# A minibinder for a Nocardioides HPt domain-containing protein

The target was an HPt domain-containing protein from Nocardioides.

Target sequence: MTYDSGLLADDPRSTVGLDGPAGLDLERLEELRDLDPGSTAYLDRAIDNFEVNSAAAVAEVVALAGRRDLEGVRTTAHKIAGSALNLGARSAGEVARAVELHARDGHQAEVDGLLRDLADAMAEGRGLLRRYQATYR

Starting binder sequence: MRRFDGSDDAVEGFFLEMFEILIEMAFKLLERIEEEGLSEEAKRKAIKIIERQIEKFYRNFFR

Predicted structure:
Amino acid sequence: MTYDSGLLADDPRSTVGLDGPAGLDLERLEELRDLDPGSTAYLDRAIDNFEVNSAAAVAEVVALAGRRDLEGVRTTAHKIAGSALNLGARSAGEVARAVELHARDGHQAEVDGLLRDLADAMAEGRGLLRRYQATYR
Amino acid sequence: MRRFDGSDDAVEGFFLEMFEILIEMAFKLLERIEEEGLSEEAKRKAIKIIERQIEKFYRNFFR
């Protein structure tokens, strides 16, 4: 970060264990913080939105898959993947992308086999993002 | 902001709320750029960040 570092109260050294292939994309989260230097209010709203709505979004994918609506699965998983990746929830985004691509290709059984992984990855993403918030509060 | 209910509304709310927050952040950054007279390098970096964010949401919104 080459912004005025005096606007940040703490450095992110307490983020040990949050990064990695299955963890948070910390570079992405720093990019979001760069959009509102000196404040975390918008980032906090984004994380809160993920907390509040991500489980319902996964439930919609599960319902669509249960109806064999693969086009609905594709479009819904696409939106979930984009939202998760924008917040750096890497595993949630990657699993949602896999669901999207299998749905696009007509692979009903592969979609069905990923739904638990999707729910688990989204729950992990919620937990990791909450831990990330704790590093600057 | 209220939690969305209903299956389709929850997914659209999840996506649209994220998009709205991002747009508000972008406008705030643009206002700061104008107000503080940032260097040309800092302006280019900020614009690239905003562009990347908008591009990602555009792909999800207008696919």

Every structure and outcome here was computed from predictions of the binding interface, not measured.

## Helix 1 and the binder's ends

The first mutant combined p.Phe14Trp and p.Glu17Lys in the binder's helix 1, and it was predicted to be tolerated. One swap enlarged an aromatic ring and the other reversed a charge, but neither version of the binder could be placed reliably on the target. The starting design remained the parent, meaning the best design so far, on which each mutant was built and against which it was judged.

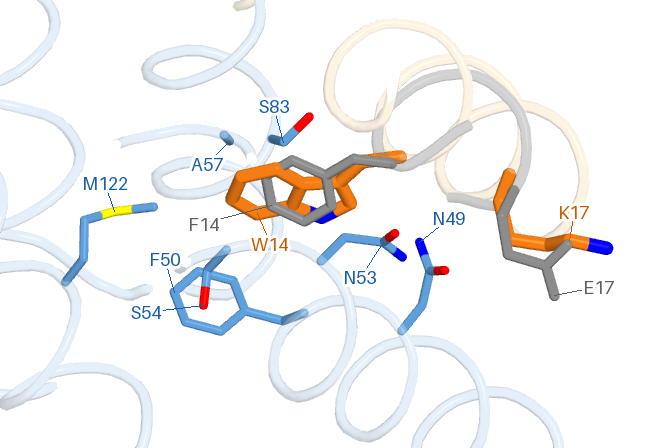
The swaps p.Phe14Trp and p.Glu17Lys, with old side chains in gray, new ones in orange, and target residues including Asn49, Phe50 and Met122 in blue. Each close-up shows one of several predicted models, with close polar atoms joined by dashes; only those that persist from model to model count as bonds in the text.

Next came p.Met1Tyr in the opening loop and p.Ser7Gln in helix 1, together predicted to be neutral. The binding position was still uncertain, and neither swap was kept.

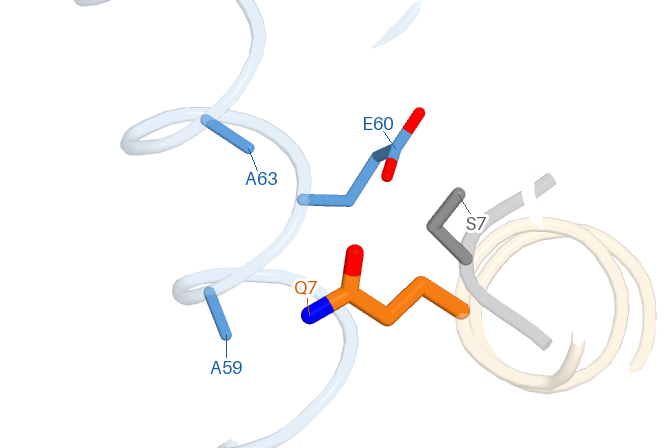
The swap p.Ser7Gln near target Ala59, Glu60 and Ala63.

Pairing p.Arg3Val with p.Phe15Leu was predicted to be damaging. The loop lost a positive charge and helix 1 lost an aromatic ring, but there were no trustworthy contacts to show which mattered.

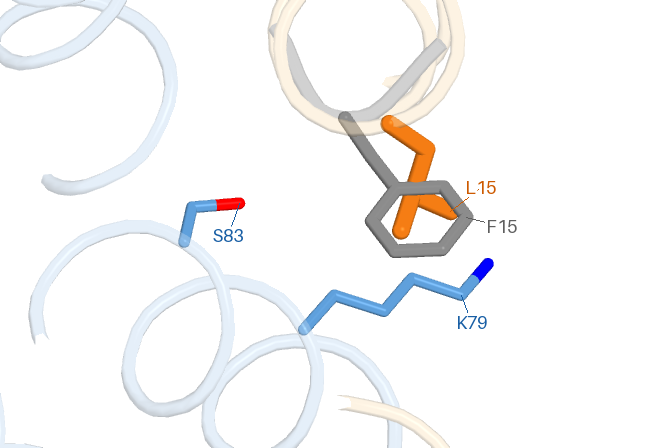
The swap p.Phe15Leu beside target Lys79 and Ser83.

With p.Met18Phe in helix 1 and p.Asn60Tyr in helix 2, the predicted stability of the complex stayed about the same. Adding a ring to each helix did not settle the binder in place, so the parent stood.

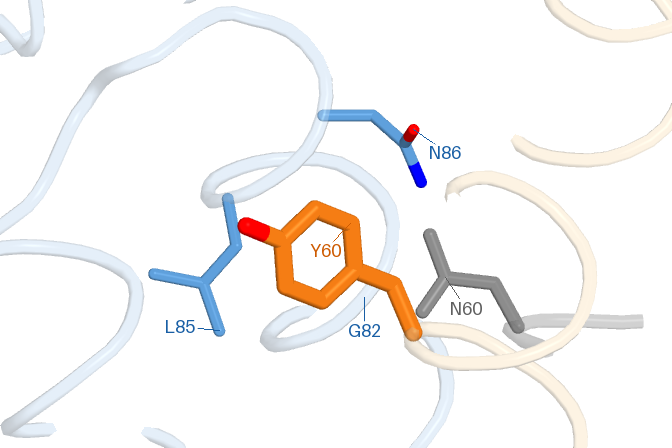
The swap p.Asn60Tyr near target Gly82, Leu85 and Asn86, with the old binder overlaid on the new pose.

The mutant carrying p.Glu17Tyr and p.Glu24Asp was predicted to destabilize the complex. It removed one acidic side chain from helix 1 and shortened another, though the modelled arrangement was too uncertain to supply a reason for the loss.

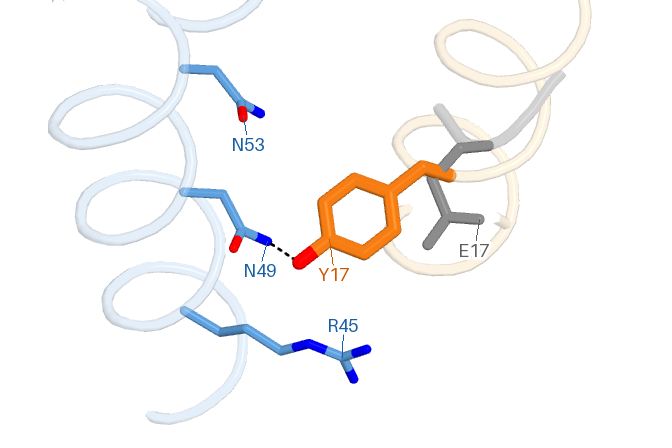
The swap p.Glu17Tyr near target Arg45, Asn49 and Asn53, with the old binder superposed on the new pose.

At the binder's last residue, p.Arg63Asn was predicted to be tolerated. Trading a positive charge for a small neutral amide left the binding position unresolved, and the swap was not retained.

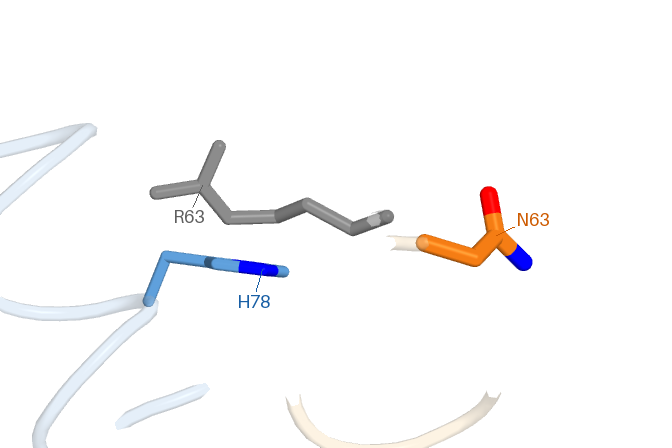
The swap p.Arg63Asn beside target His78, with the old binder aligned to the new pose.

Back in helix 1, p.Leu22Gly was predicted to be damaging. Glycine favors helices poorly and offers no side chain for packing, so the binder's own fold may have suffered. No dependable interface was available to examine.

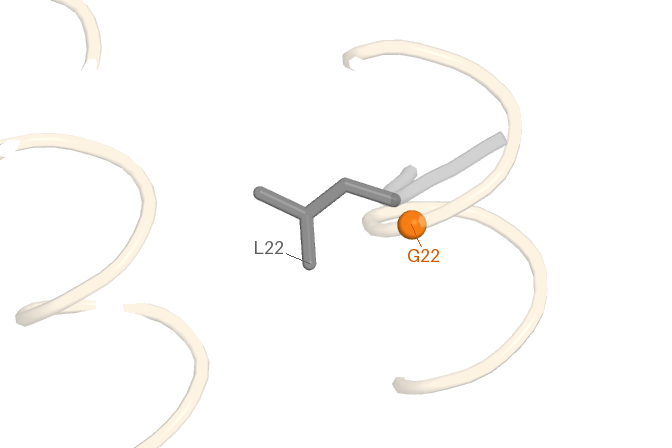
The swap p.Leu22Gly, with the old binder overlaid on the new pose and no target residue near enough to draw.

## The faces of the two helices

Together, p.Met25Leu in helix 1 and p.Phe57Tyr in helix 2 were predicted to be neutral. Both were conservative, keeping one position hydrophobic and the other aromatic. The binder still lacked a convincing placement, and the parent was unchanged.

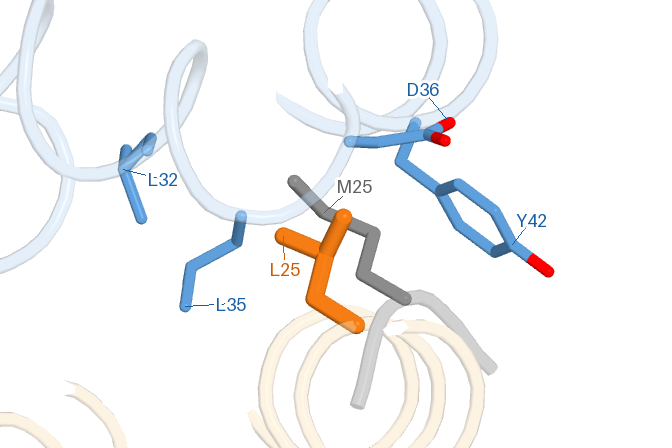
The swap p.Met25Leu among target Leu32, Leu35, Asp36 and Tyr42.

The pair p.Met25Asn and p.Lys56Ala was predicted to destabilize the complex. A hydrophobic side chain on helix 1 became polar, and a long, charged one on helix 2 shrank to a methyl group. With the interface still undefined, neither could be singled out.

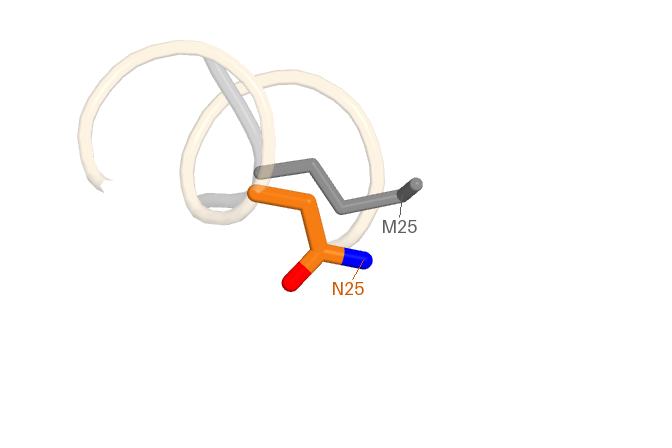
The swap p.Met25Asn, with the old binder superposed on the new pose and no target residue within drawing range.

Then p.Asn60Tyr returned on its own, and it was predicted to stabilize the complex. The binder now took up a credible position, with its Tyr60 resting against target Leu85 and Asn86. A broad ring plausibly covered that surface better than a short amide could. Since the same swap had brought no gain alongside p.Met18Phe, phenylalanine at position 18 appeared to cancel the benefit. This mutant became the parent.

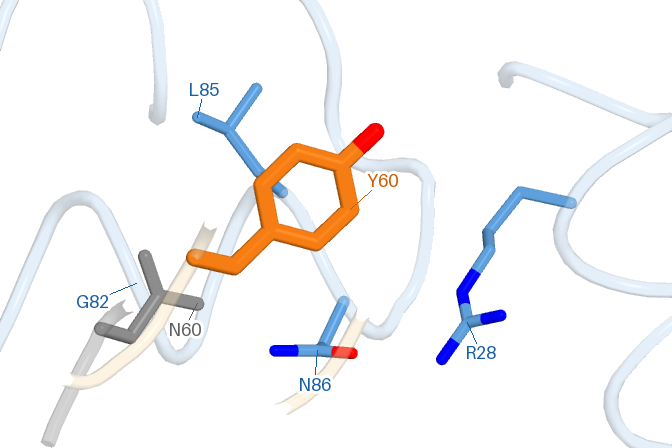
The swap p.Asn60Tyr near target Arg28, Gly82, Leu85 and Asn86, with the old binder aligned to the new pose.

On that background, p.Val11Ala and p.Phe14Trp in helix 1 were predicted to be advantageous. Binder Val11 had leaned on target Ala57, Glu60, Thr76 and Lys79, whereas Ala11 made a backbone hydrogen bond with target Glu60. Like the phenylalanine before it, Trp14 made a backbone hydrogen bond with target Asn49 and lay against target Phe50, Asn53, Ser54, Ala57 and Ser83. It gave up packing against Asn49 but reached target Ile80, Ala84 and Met122.

Nearby, binder Ala10 met target Ala57, while the opening loop left target Asp48 and Val52. The larger ring probably filled a partly hydrophobic pocket more fully, perhaps helped by a smaller neighbor one turn away. The swaps arrived together, so neither earned the credit alone, and both passed into the new parent.

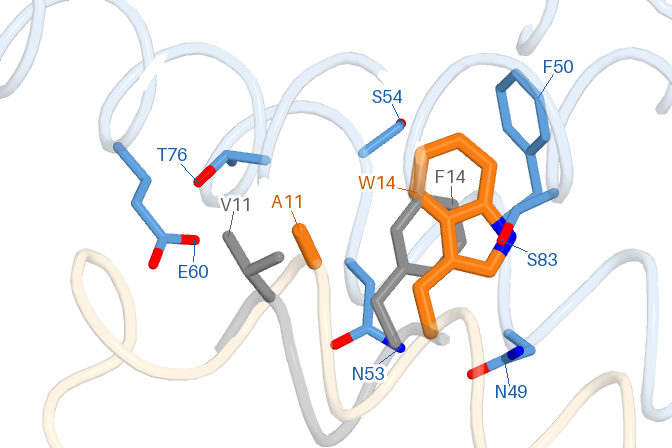
The swaps p.Val11Ala and p.Phe14Trp, with target residues including Asn49, Phe50, Glu60 and Ser83.

Farther along helix 1, the prediction for p.Ile21Met with p.Glu24Asp was a less stable complex. Binder Ile21 had nestled against target Tyr42, Arg45 and Ala46, and methionine kept only Ala46. Binder Asp24 preserved the glutamate's packing against Tyr42 and its salt bridge to Arg45. Other contacts shifted too: binder Trp14 lost its backbone hydrogen bond with target Asn49, while binder Glu17 gained a hydrogen bond there. The branched isoleucine may have fitted this patch better, although the shorter acid could also have contributed.

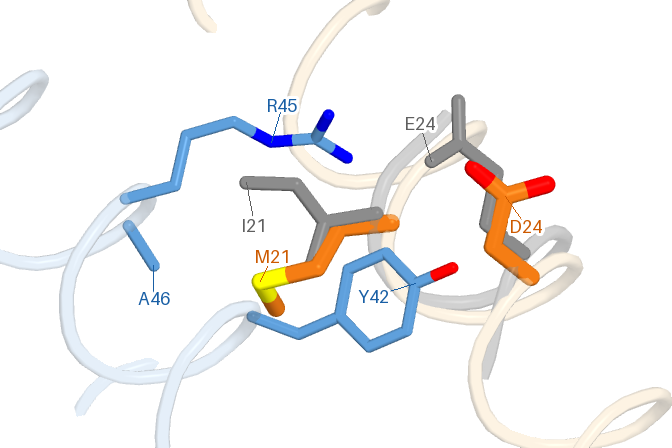
The swaps p.Ile21Met and p.Glu24Asp against target Tyr42, Arg45 and Ala46.

## Helix 2 and its surroundings

In the tail beyond helix 2, p.Arg63Asp was predicted to be tolerated. Binder Arg63 had sat near another positive charge, target Arg97, while aspartate found no lasting partner. Binder Phe15 also lost contact with target Lys79. Removing an apparent repulsion brought no net gain, and the parent kept its arginine.

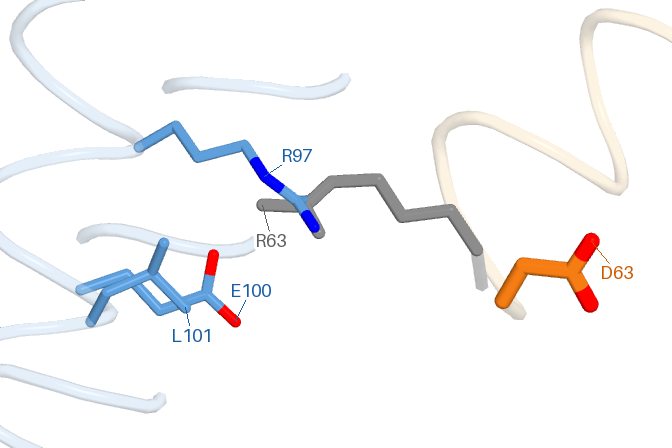
The swap p.Arg63Asp near target Arg97, Glu100 and Leu101.

Within helix 2, p.Gln53Asn and p.Arg59Pro were predicted to stabilize the complex greatly. Binder Asn53 did what the glutamine had done, hydrogen bonding to target Arg28 and the backbone of target Glu31 while touching target Leu35. Binder Arg59 had made no consistent contact, and proline only grazed target His78.

The differences lay mostly elsewhere. Binder Trp14 regained packing against target Asn49, binder Met18 reached target Leu32, and binder Lys56 formed a backbone hydrogen bond with target Asn86. Binder Arg52 left target Glu31, and binder Arg63 no longer sat near target Arg97. A shorter amide, a proline that reshaped the helix end, or both may have let the binder seat better. Both swaps were carried forward.

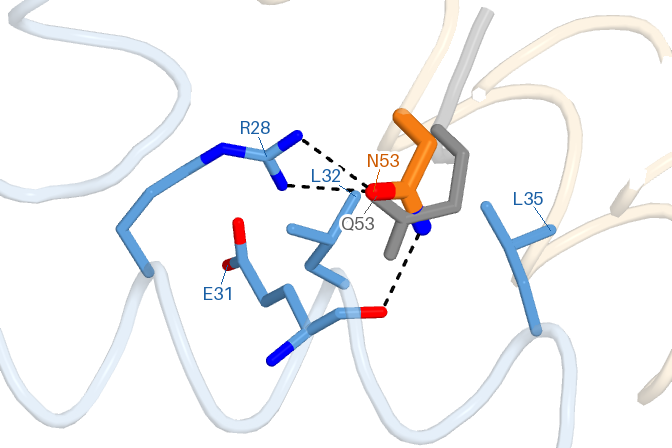
The swap p.Gln53Asn among target Arg28, Glu31, Leu32 and Leu35.

Against this parent, p.Asp8Phe with p.Lys56Trp was predicted to be damaging. Position 8, in helix 1, only brushed target Glu60 either way. On helix 2, Lys56 had lain along target Arg28, with a salt bridge to target Glu31 and a backbone hydrogen bond with target Asn86. Tryptophan spread over target Arg28, Leu85 and Asn86, but offered Glu31 only an uncharged hydrogen bond donor.

Meanwhile, target Glu60 gained a salt bridge from binder Arg3 but also a like-charged neighbor in binder Asp9, and binder Glu24 lost its hydrogen bond to target Tyr42. The extra packing may not have repaid the lost charge pairing at position 56, though that swap was not tested alone.

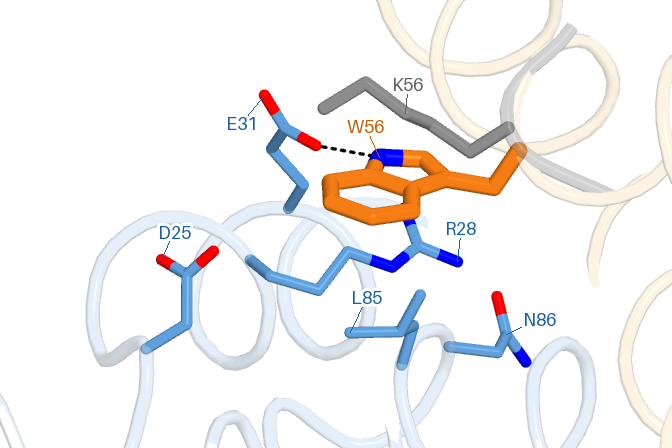
The swap p.Lys56Trp with target Asp25, Arg28, Glu31, Leu85 and Asn86.

## The patch around target Leu35

The single swap p.Leu29Phe in helix 1 was predicted to destabilize the complex. Both side chains touched target Leu35, but with the ring in place, binder Met25 lost its contact with target Asp36. The bulkier, flatter phenylalanine may have disturbed the packing of its neighbor.

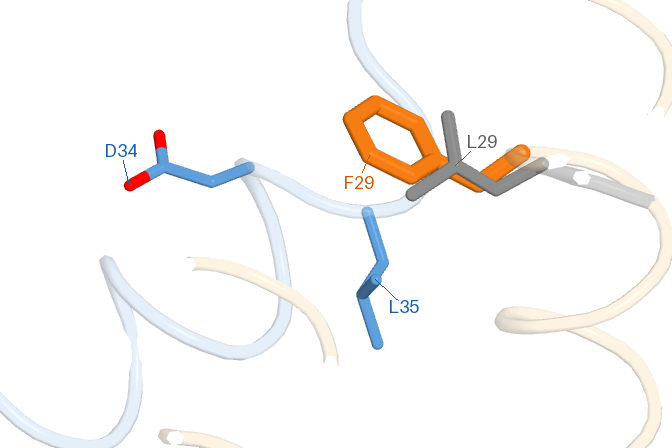
The swap p.Leu29Phe beside target Asp34 and Leu35.

Combining p.Phe15Leu with p.Asn53Gln was predicted to be severely damaging. Binder Leu15 kept the phenylalanine's contact with target Lys79, and added target Gly82 and a backbone hydrogen bond with target Ser83. Binder Gln53 held on to target Arg28 and Leu35 but missed the backbone of target Glu31.

Along helix 1, binder Trp14 lost target Met122 and its backbone hydrogen bond with target Asn49. Binder Glu17 exchanged its salt bridge to target Arg45 for hydrogen bonds to the target's Asn49 and Asn53. Disturbances on both helices seemed to outweigh the new contacts.

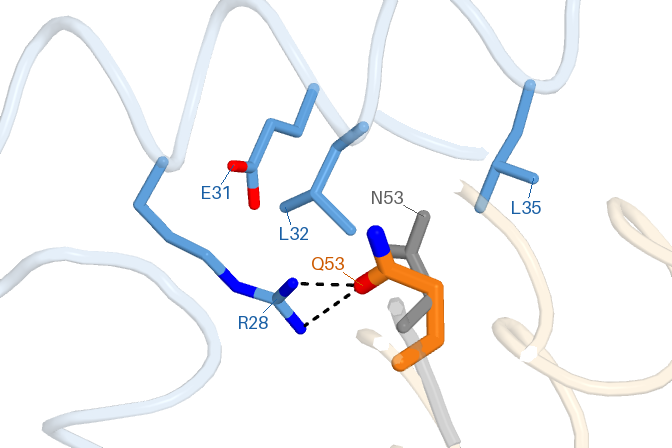
The swap p.Asn53Gln facing target Arg28, Glu31, Leu32 and Leu35.

By itself, p.Asn53Ile was predicted to destabilize the complex. Isoleucine still touched target Leu35, but its hydrocarbon side chain could not replace the amide's hydrogen bonds to target Arg28 and the Glu31 backbone. The charge of binder Lys56 now lay close to that of Arg28. On helix 1, binder Met18 traded target Leu32 for Leu87, and binder Glu24 and Met25 lost interactions with target Tyr42 and Asp36, respectively. Hydrophobic contact alone was apparently not enough at position 53.

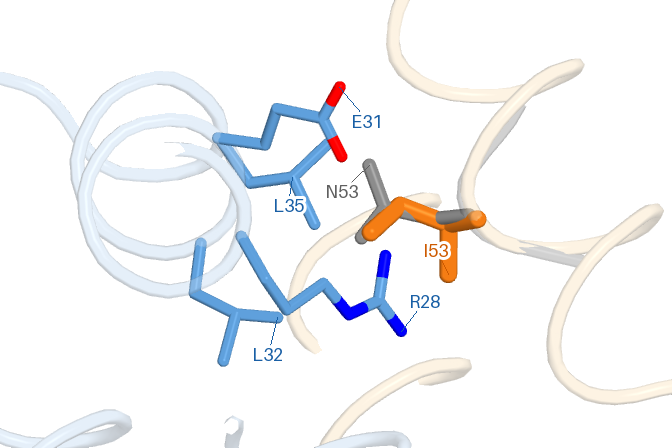
The swap p.Asn53Ile among target Arg28, Glu31, Leu32 and Leu35.

The mutant with p.Asn53Gln and p.Phe61Leu was predicted to be damaging. Binder position 61, on helix 2, had no stable target partner before or after. Binder Gln53 again kept target Arg28 and Leu35 while missing the Glu31 backbone. Binder Phe15 gained a backbone hydrogen bond with target Ser83, but binder Met18 left target Leu32 and binder Glu24 lost its hydrogen bond to target Tyr42.

Glutamine had reached the Glu31 backbone in the earlier parent with Arg59, so its extra length may have been a poor fit specifically alongside Pro59. An effect of Leu61 on the binder's fold could not be excluded, and the parent stood.

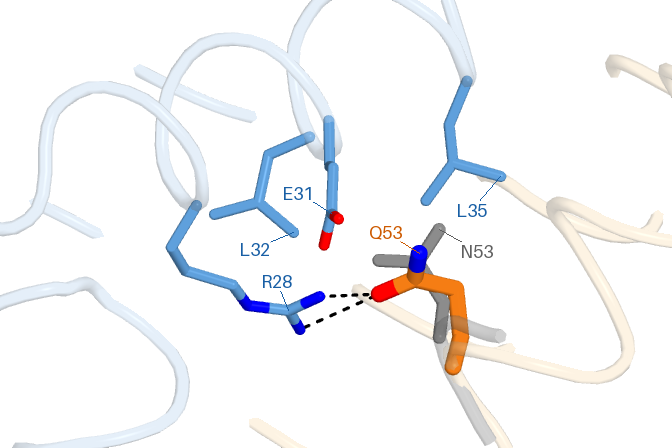
The swap p.Asn53Gln beside target Arg28, Glu31, Leu32 and Leu35.

## The interface as a whole

The best design carried p.Val11Ala, p.Phe14Trp, p.Gln53Asn, p.Arg59Pro and p.Asn60Tyr. It was predicted to form a far more stable complex than the starting binder, with a confidently modelled interface.

Final binder sequence: MRRFDGSDDAAEGWFLEMFEILIEMAFKLLERIEEEGLSEEAKRKAIKIIERNIEKFYPYFFR

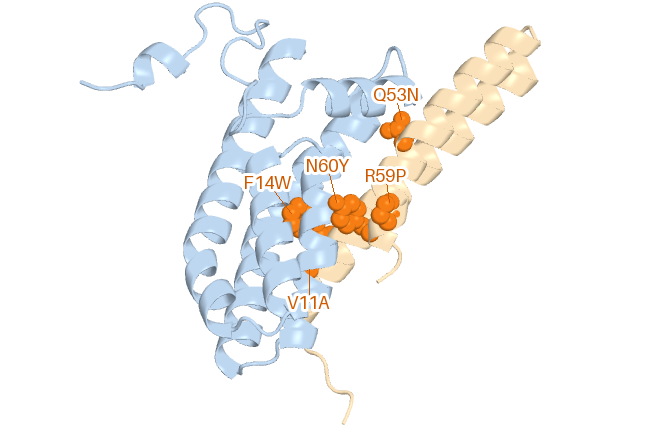
The whole final complex, with the target in pale blue, the binder in pale orange, and side chains that differ from the start as orange spheres.

So what did this target want? On the binder's helix 1, the predictions favored a small residue at position 11 paired with a large aromatic at 14, reaching toward target Phe50, Ile80 and Met122. A hydrophobic strip of binder Met18, Ile21, Met25 and Leu29 covered target Leu32, Leu35, Tyr42 and Ala46. Complementary charges lined the edges, with binder Glu12 meeting target Lys79, binder Glu17 and Glu24 meeting target Arg45, and binder Lys28 meeting target Asp36.

On helix 2, they favored a short amide at position 53 for target Arg28 and the Glu31 backbone, in company with proline at 59. Lysine at 56 supplied a positive partner for target Glu31. Tyrosine at 60, the only swap predicted to help on its own, ended up over target His78, Ala81 and Gly82.

The predictions argued against glycine at binder position 22, phenylalanine at 18 or 29, and isoleucine at 53. More tentatively, because these swaps came in pairs, they disfavored leucine at 15, methionine at 21, aspartate at 24, a return to glutamine at 53, and giving up the lysine at 56.